Designing a nanobody against virulence-associated protein E

The target is virulence-associated protein E from Lachnospiraceae, possibly a single domain of it. The binding site spans part of a helix, a short stretch of strand and nearby loops.

Target sequence: MPEDTKAGMIQAFLDSHPGDTVCSKQLYKEALNHAFDEPKQWEIREINEIMNQCVTGWNYFSNPRMFAGYGRQKGWERENARTEPATDSGNGTEKIP

Starting nanobody: QVQLVETGGGLVQAGGSLRLSCVASGGTDSIIVVGWFRQAPGKERDFVAGINWRYGNAYYQDSVKGRFTISRDNAKNTVYLQMNSLKPEDTAVYYCKAAVAEDEDTGGLSNVWGRGTLVTVSS

Co-folded model of the target and the binder:
């Protein structure tokens, strides 16, 4: 399924992503392989739906933060991205509300 | 600050192969993606293939899948395009392009182009 394929690509990117934050422009260009294109609004909404419905362990933030290459963006941060330097083994929170 | 130089173009008979190189210099840690584009006479520049600089995943326009392979050697700051089973319609100037994160403080993204290398495929 195309949505399942996009969700798989995004999940693979997130699993290997070294940082604690991502934004939808970054996911469009780097996870979905559209680095030389600009996303349309519906493509951004599709990424947002995937992050909300298919991805766990990341929390949305609405106060924009700086993303190198993408400017100030709303996005998601790792659920356990507080100040703990140790392992980030999420507890496997299963379903979204 | 990122600069790209393409090499490897030339004249080849249909069915033959060529390997293009794109050598990056200056600020290469800021490169996100490198791609190849081509422009035939009188036509627009068209995407051919791209590779994520950091993660290595590659992607292709449908017309070249199975014939062209993009790869990288980050120790040499180089991206390659291996072109096999070349056809006369592959004749074009081939350009390397990089998507580059500008100064981290500004957060912008810019594109850098190489000068191009001519590929001619004769029948």
């Amino acid at each position: 399924m195309p949505e399942d394929t996009k969700a798989g690509m995004i999940q693979a990117f997130l699993d290997s992503h070294p940082g604690d934050t991502v934004c939808s422009k970054q996911l469009y260009k780097e996870a979905l392989n559209h680095a030389f294109d600009e996303p349309k609004q519906w493509e951004i909404r599709e990424i947002n739906e995937i992050m909300n419905q298919c991805v766990t362990g990341w929390n949305y933030f609405s106060n924009p933060r700086m993303f190198a290459g993408y400017g100030r963006q709303k996005g998601w941060e790792r659920e356990n991205a507080r100040t703990e330097p140790a392992t980030d083994s999420g507890n496997g929170t299963e379903k979204i509300p | 600050q990122v600069q790209l130089v393409e090499t490897g173009g030339g004249l080849v008979q249909a069915g033959g192969s060529l390997r293009l190189s794109c050598v990056a210099s200056g600020g290469t840690d800021s490169i996100i993606v490198v791609g190849w584009f081509r422009q035939a006479p009188g036509k627009e520049r068209d995407f051919v293939a791209g590779i994520n600089w950091r993660y290595g995943n590659a992607y292709y326009q449908d017309s070249v899948k199975g014939r062209f392979t993009i790869s990288r050697d980050n120790a040499k700051n180089t991206v390659y395009l291996q072109m096999n089973s070349l056809k006369p319609e592959d004749t074009a100037v081939y350009y390397c392009k990089a998507a580059v994160a500008e100064d981290e403080d500004t957060g912008g993204l810019s594109n850098v182009w190489g000068r191009g290398t001519l590929v001619t495929v004769s029948s």

Numbering runs sequentially along each chain, without an antibody scheme, and substitutions are always in the binder. All structures and outcomes here are computed predictions, and no binding has been measured. Each variant is built on, and compared with, the best design so far, called the parent.

1. Problem: Framing the interface, binder G35 (CDR1) grazes target F36, while binder L109 (CDR3) packs against target K29 and G69. Do G to N at position 35 and L to F at position 109 improve affinity? Solution: No, predicted affinity is far poorer, and the parent stays. No reliable pose emerges. Both substitutions add bulk, so crowding is plausible, but neither can be blamed individually.

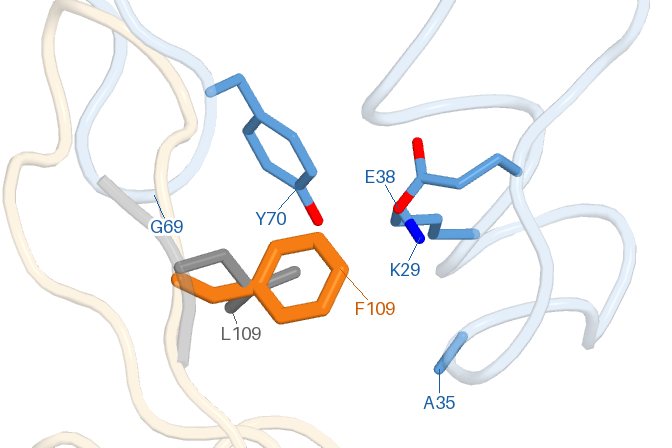
L to F at position 109, overlaid on the parent's pose near target K29, G69 and Y70, with the old side chain gray, the new one orange and target residues blue. Each close-up shows one of several predicted models, with close polar atoms joined by dashes; only those that persist from model to model count as bonds in the text.

2. Problem: Binder N57 (CDR2) hydrogen-bonds to target N33, and binder G108 (CDR3) brushes target G69. Is a variant with N to R at position 57 and G to L at position 108 better, worse or the same? Solution: Worse, by prediction, so it is dropped. Its placement is uncertain. Long arginine may fail to reproduce asparagine's hydrogen bond, or leucine may hinder the loop.

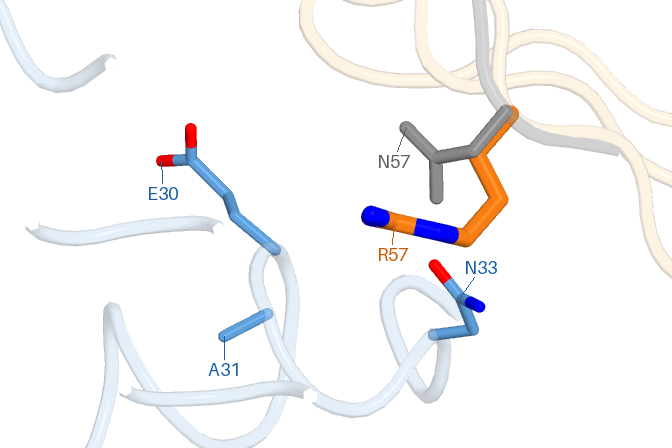
N to R at position 57, overlaid on the parent's pose beside target E30, A31 and N33.

3. Problem: Binder G108 and L109 both meet target G69, and L109 also rests on target K29. Is G to D at position 108 with L to V at position 109 worth pursuing? Solution: No, it is predicted to bind worse. There is no dependable pose to inspect. Valine may lack leucine's reach, although aspartate could also be responsible.

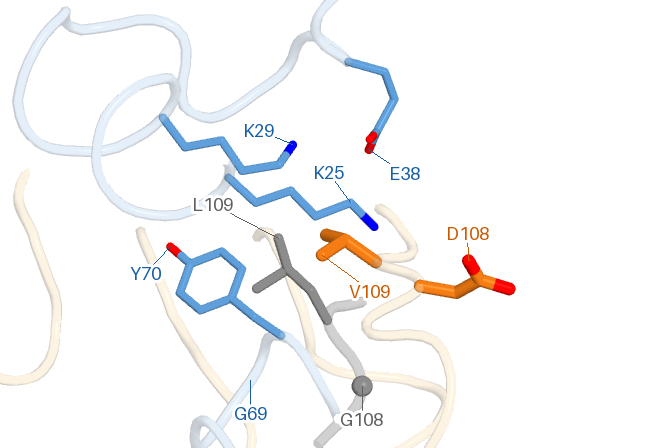
G to D at position 108 and L to V at position 109, near target K29, G69 and Y70.

4. Problem: Binder N111 (CDR3) makes only glancing contact with target F36. Would N to F at position 111 help or hurt? Solution: It is predicted to help, and the variant becomes the parent. F111 packs against target F36, joining binder V33, F37, K97 and A99 around that ring. The added nonpolar contact apparently outweighs the loss of a backbone hydrogen bond between binder G107 and target G69.

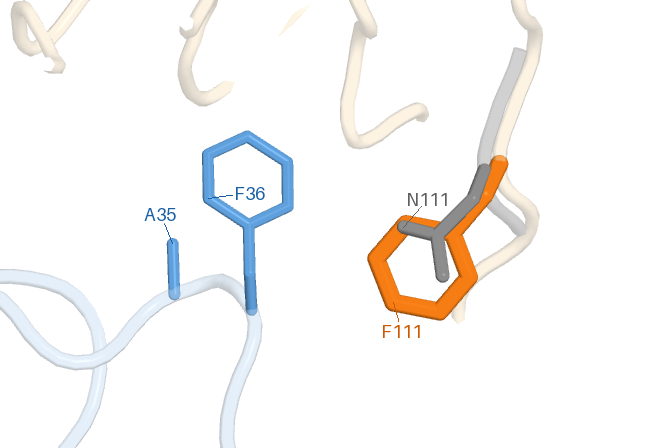
N to F at position 111, beside target A35 and F36.

5. Problem: Binder G108 lies lightly against target G69. Does G to E at position 108 give a tighter or a looser binder? Solution: Looser, in the prediction, so glycine stays. Glutamate also just grazes target G69. It adds charge and restricts the backbone without finding a partner, but the contacts do not establish why the variant suffers.

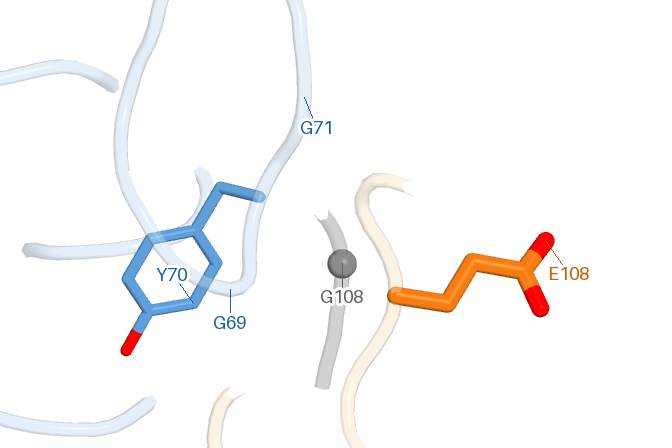
G to E at position 108, near target G69, Y70 and G71.

6. Problem: Binder L109 packs on target K29 and G69, and binder F111 on target F36. Predict the consequence of L to E at position 109 with F to D at position 111. Solution: Predicted engagement is much weaker, and the variant is discarded. It has no trustworthy pose. Both substitutions put a carboxylate where a nonpolar side chain packed, probably making the surface costly to bury.

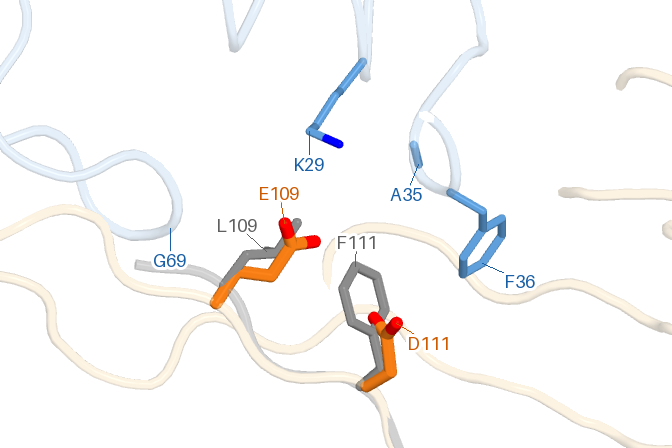
L to E at position 109 and F to D at position 111, overlaid on the parent's pose near target K29, F36 and G69.

7. Problem: Binder N57 now only skims target E30 and N33, and binder D105 (CDR3) has no steady partner. Do N to Y at position 57 and D to E at position 105 improve affinity? Solution: No, computed affinity is poorer, and the parent stands. Y57 packs against target F13 and S16, while E105 brushes target M66. These new contacts do not explain the decline.

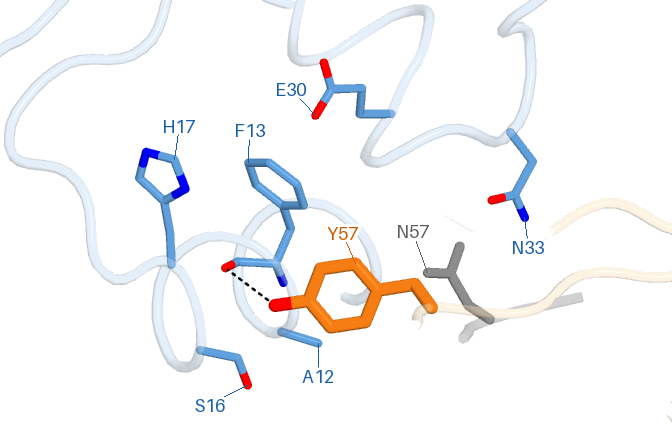
N to Y at position 57, near target F13, S16, E30 and N33.

8. Problem: Binder V33 (CDR1) packs against target A35 and F36. Is V to A at position 33 better, worse or the same? Solution: Better, by prediction, and this is the new parent. Alanine keeps the contact with target F36, while binder N52 gains hydrogen bonds to target N33 and the backbone of target E30. The smaller side chain may let the nanobody settle where those bonds can form.

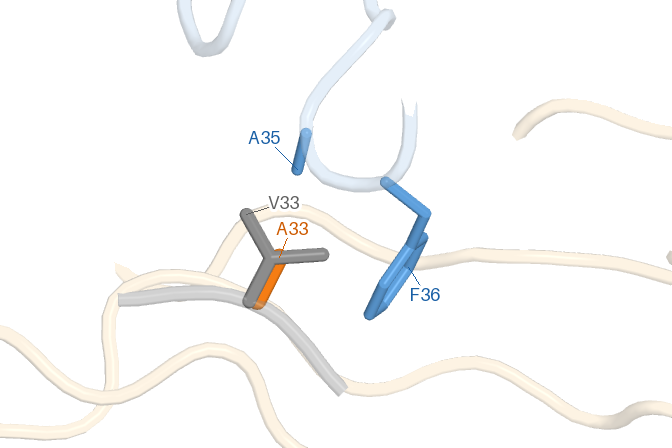
V to A at position 33, beside target A35 and F36.

9. Problem: Binder Y59 (CDR2) rests against target N33. Is Y to L at position 59 worth pursuing? Solution: No, modelled binding is worse. Leucine still packs on target N33, as binder N57 now does, and binder L109 gains contact with target Y70. However, binder N52 loses its hydrogen bond to target N33. Tyrosine's flat ring may suit that amide better than a branched hydrocarbon does.

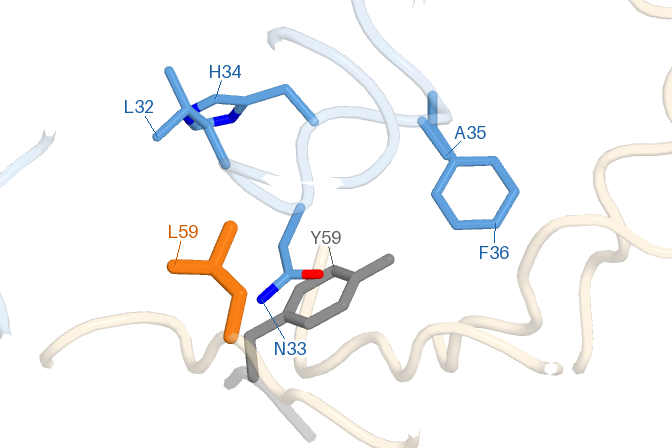
Y to L at position 59, near target N33, H34 and F36.

10. Problem: Binder T106 (CDR3) has no lasting target contact. Would T to S at position 106 help or hurt? Solution: Neither, really: predicted binding is about the same, and threonine stays. Serine grazes target G71, binder Y55 packs on target A12, and binder N57 hydrogen-bonds to target N33. Removing a peripheral methyl group seems to matter little here.

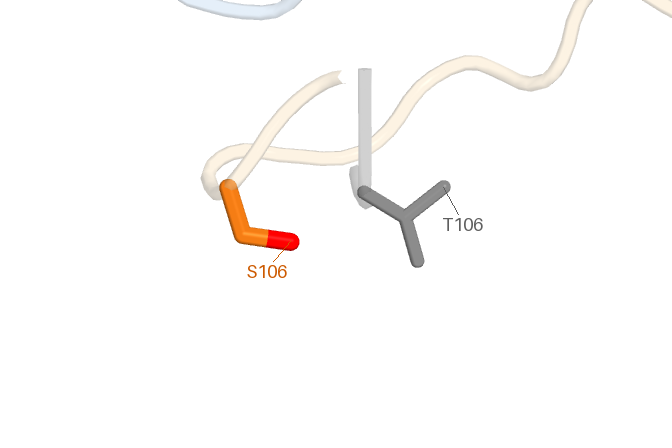
T to S at position 106, with no target residue close enough to be drawn.

11. Problem: Binder I32 (CDR1) packs against target E30. Does I to W at position 32 give a tighter or a looser binder? Solution: Far looser, as modelled, so it is rejected. Tryptophan still meets target E30, but the pose shifts. Binder N52 loses its hydrogen bond to that residue's backbone, binder R54 its salt bridge to the side chain, and binder L109 its packing on target G69. New CDR3 contacts with target Q26, E30 and A68 do not compensate. The large ring probably displaces the nanobody.

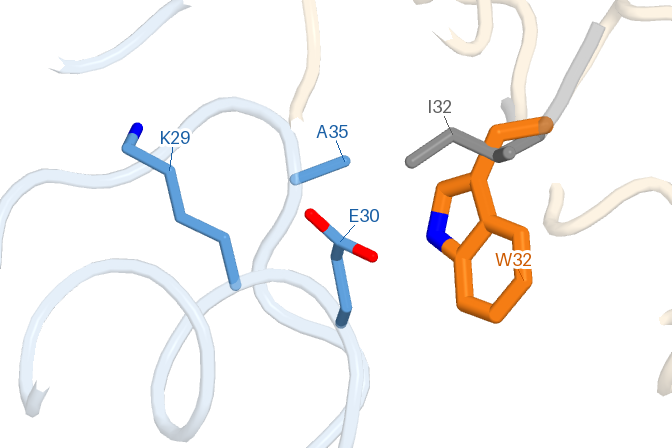
I to W at position 32, with the parent overlaid on the new pose near target K29, E30 and A35.

12. Problem: Binder E104 (CDR3) just reaches target M66. Predict the consequence of E to V at position 104. Solution: Probably no change in predicted engagement, so the parent remains. Valine makes no steady contact. Trading a charge for a nonpolar group has little effect, suggesting that this position lies outside the working interface.

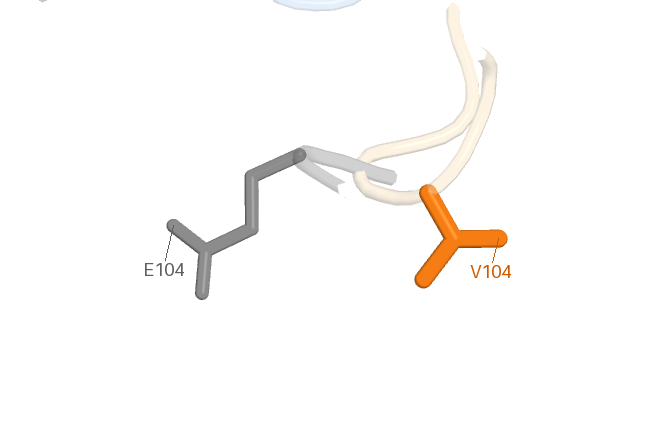
E to V at position 104, with no target residue near enough to be shown.

13. Problem: Binder Y55 (CDR2) packs on target F13, and binder G108 brushes target G69 and Y70. Do Y to N at position 55 and G to E at position 108 improve affinity? Solution: No, predicted affinity is about equal, and neither is kept. N55 skims target F13 and S16, and E108 grazes target G69. Binder L109 gains packing on target Y70, but binder N52 loses its bond to target N33, and binder R54 its salt bridge to target E30. Gains and losses may cancel.

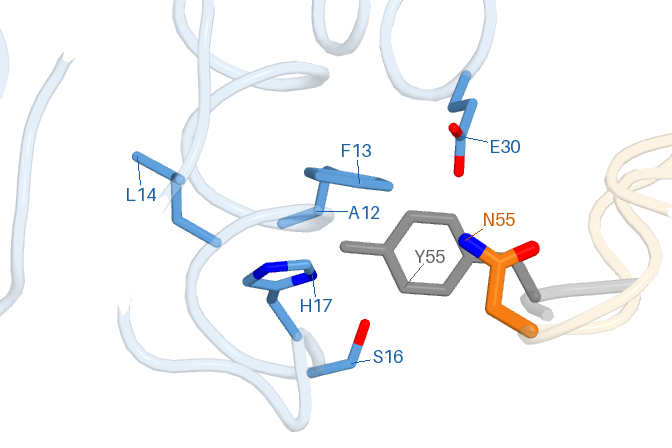
Y to N at position 55, near target F13, S16 and E30.

14. Problem: Binder I32 packs on target E30, and binder A33 on target F36. Is I to F at position 32 with A to V at position 33 better, worse or the same? Solution: Far worse, by prediction, so the parent holds. No convincing pose is found. The variant undoes the favorable substitution at 33 and again puts a ring at 32, which together probably overcrowd CDR1.

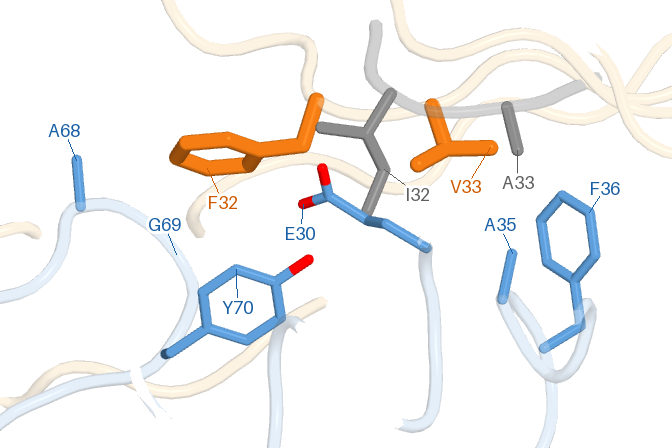
I to F at position 32 and A to V at position 33, near target E30, A35 and F36.

15. Problem: Binder D103 (CDR3) has no steady partner, and binder G108 lightly touches target G69 and Y70. Is D to P at position 103 with G to E at position 108 worth pursuing? Solution: Yes, it is predicted to bind better and becomes the parent. P103 makes no lasting contact, and E108 only grazes target G69. Binder L109 gains packing on target Y70, while binder N52 loses its bond to target N33. Proline may steady the loop, but it is never tested alone, and E108 by itself is unfavorable in an earlier parent.

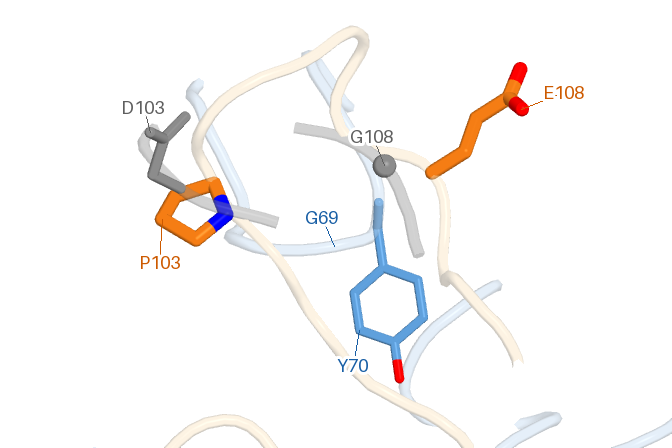
D to P at position 103 and G to E at position 108, with target G69 and Y70.

16. Problem: Binder L109 packs against target K29, G69 and Y70, and shares a backbone hydrogen bond with G69. Would L to R at position 109 help or hurt? Solution: It is predicted to hurt, so leucine stays. Arginine forms a salt bridge with target E38 and still packs on target K29, but brings like charges together and loses the other contacts. Binder F47 gains packing on target F36, and binder N52 regains its bond to target N33. Repulsion and the lost contacts probably outweigh these gains.

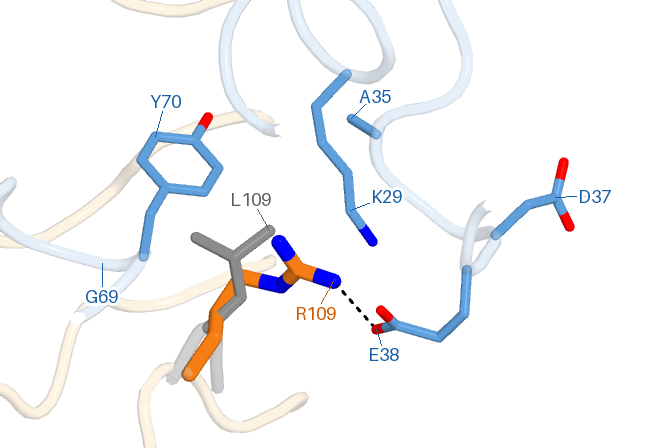
L to R at position 109, among target K29, E38, G69 and Y70.

17. Problem: Binder Y55 now packs on target S16, and binder T106 brushes target G71. Do Y to N at position 55 and T to S at position 106 give a tighter or a looser binder? Solution: Tighter, as computed, and both pass into the new parent. N55 has no steady contact, and S106 just grazes target G69 and G71. The contacts do not explain the gain. Each substitution appears in an earlier neutral variant, so neither earns sole credit.

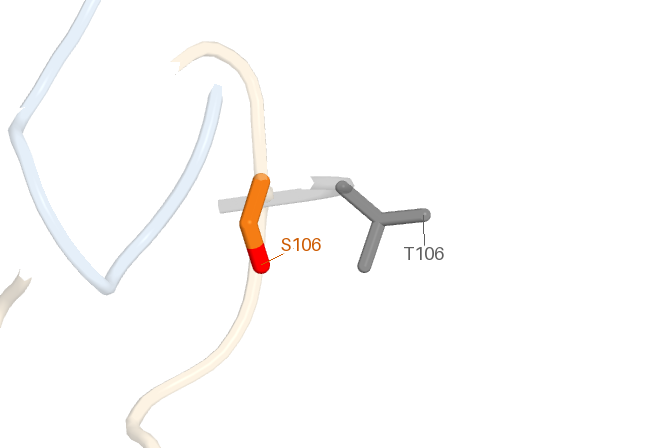
T to S at position 106, with no target residue within drawing range.

18. Problem: Binder A101 (CDR3) lightly touches target A68 and G69. Predict the consequence of A to F at position 101. Solution: Predicted engagement is much weaker, and alanine stays. Phenylalanine makes only the same marginal contacts. The ring may disturb the shape of CDR3, though the contacts show no clear cause.

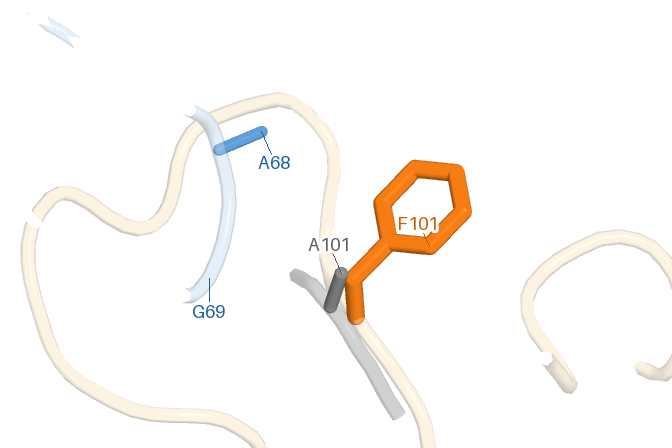
A to F at position 101, beside target A68 and G69.

The best design overall is variant 17, predicted to bind far better than the start and modelled with a confident interface. It carries V to A at position 33, Y to N at position 55, D to P at position 103, T to S at position 106, G to E at position 108 and N to F at position 111.

Final nanobody: QVQLVETGGGLVQAGGSLRLSCVASGGTDSIIAVGWFRQAPGKERDFVAGINWRNGNAYYQDSVKGRFTISRDNAKNTVYLQMNSLKPEDTAVYYCKAAVAEPEDSGELSFVWGRGTLVTVSS

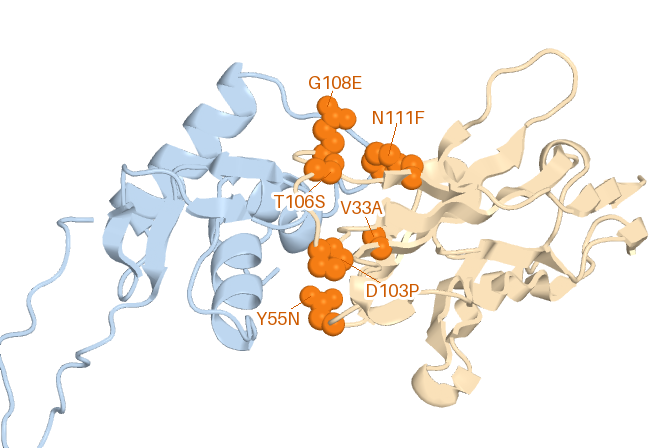
The final complex, with the target pale blue, the binder pale orange and side chains that differ from the start as orange spheres.

The predictions favor a binder that surrounds target F36 with nonpolar surface, here from binder A33, F37, A99, F111 and the side chain of K97. A ring suits position 111, whereas position 33 does better small. At target E30, they favor a moderately sized isoleucine at binder position 32, with binder N52 hydrogen-bonding to the target backbone. Binder Y59 offers a flat ring to target N33, and binder R54 ends up packing on target P18. Binder L109 covers target K29, G69 and Y70 and bonds to the backbone of G69; no variant replacing it matches its parent.

The predictions disfavor large rings at binder positions 32 and 101, positive charge at 109 beside target K29, and the pair of acidic residues at 109 and 111. Substitutions at 55, 103, 106 and 108 are favored only in the combinations kept, and make little direct contact with the target.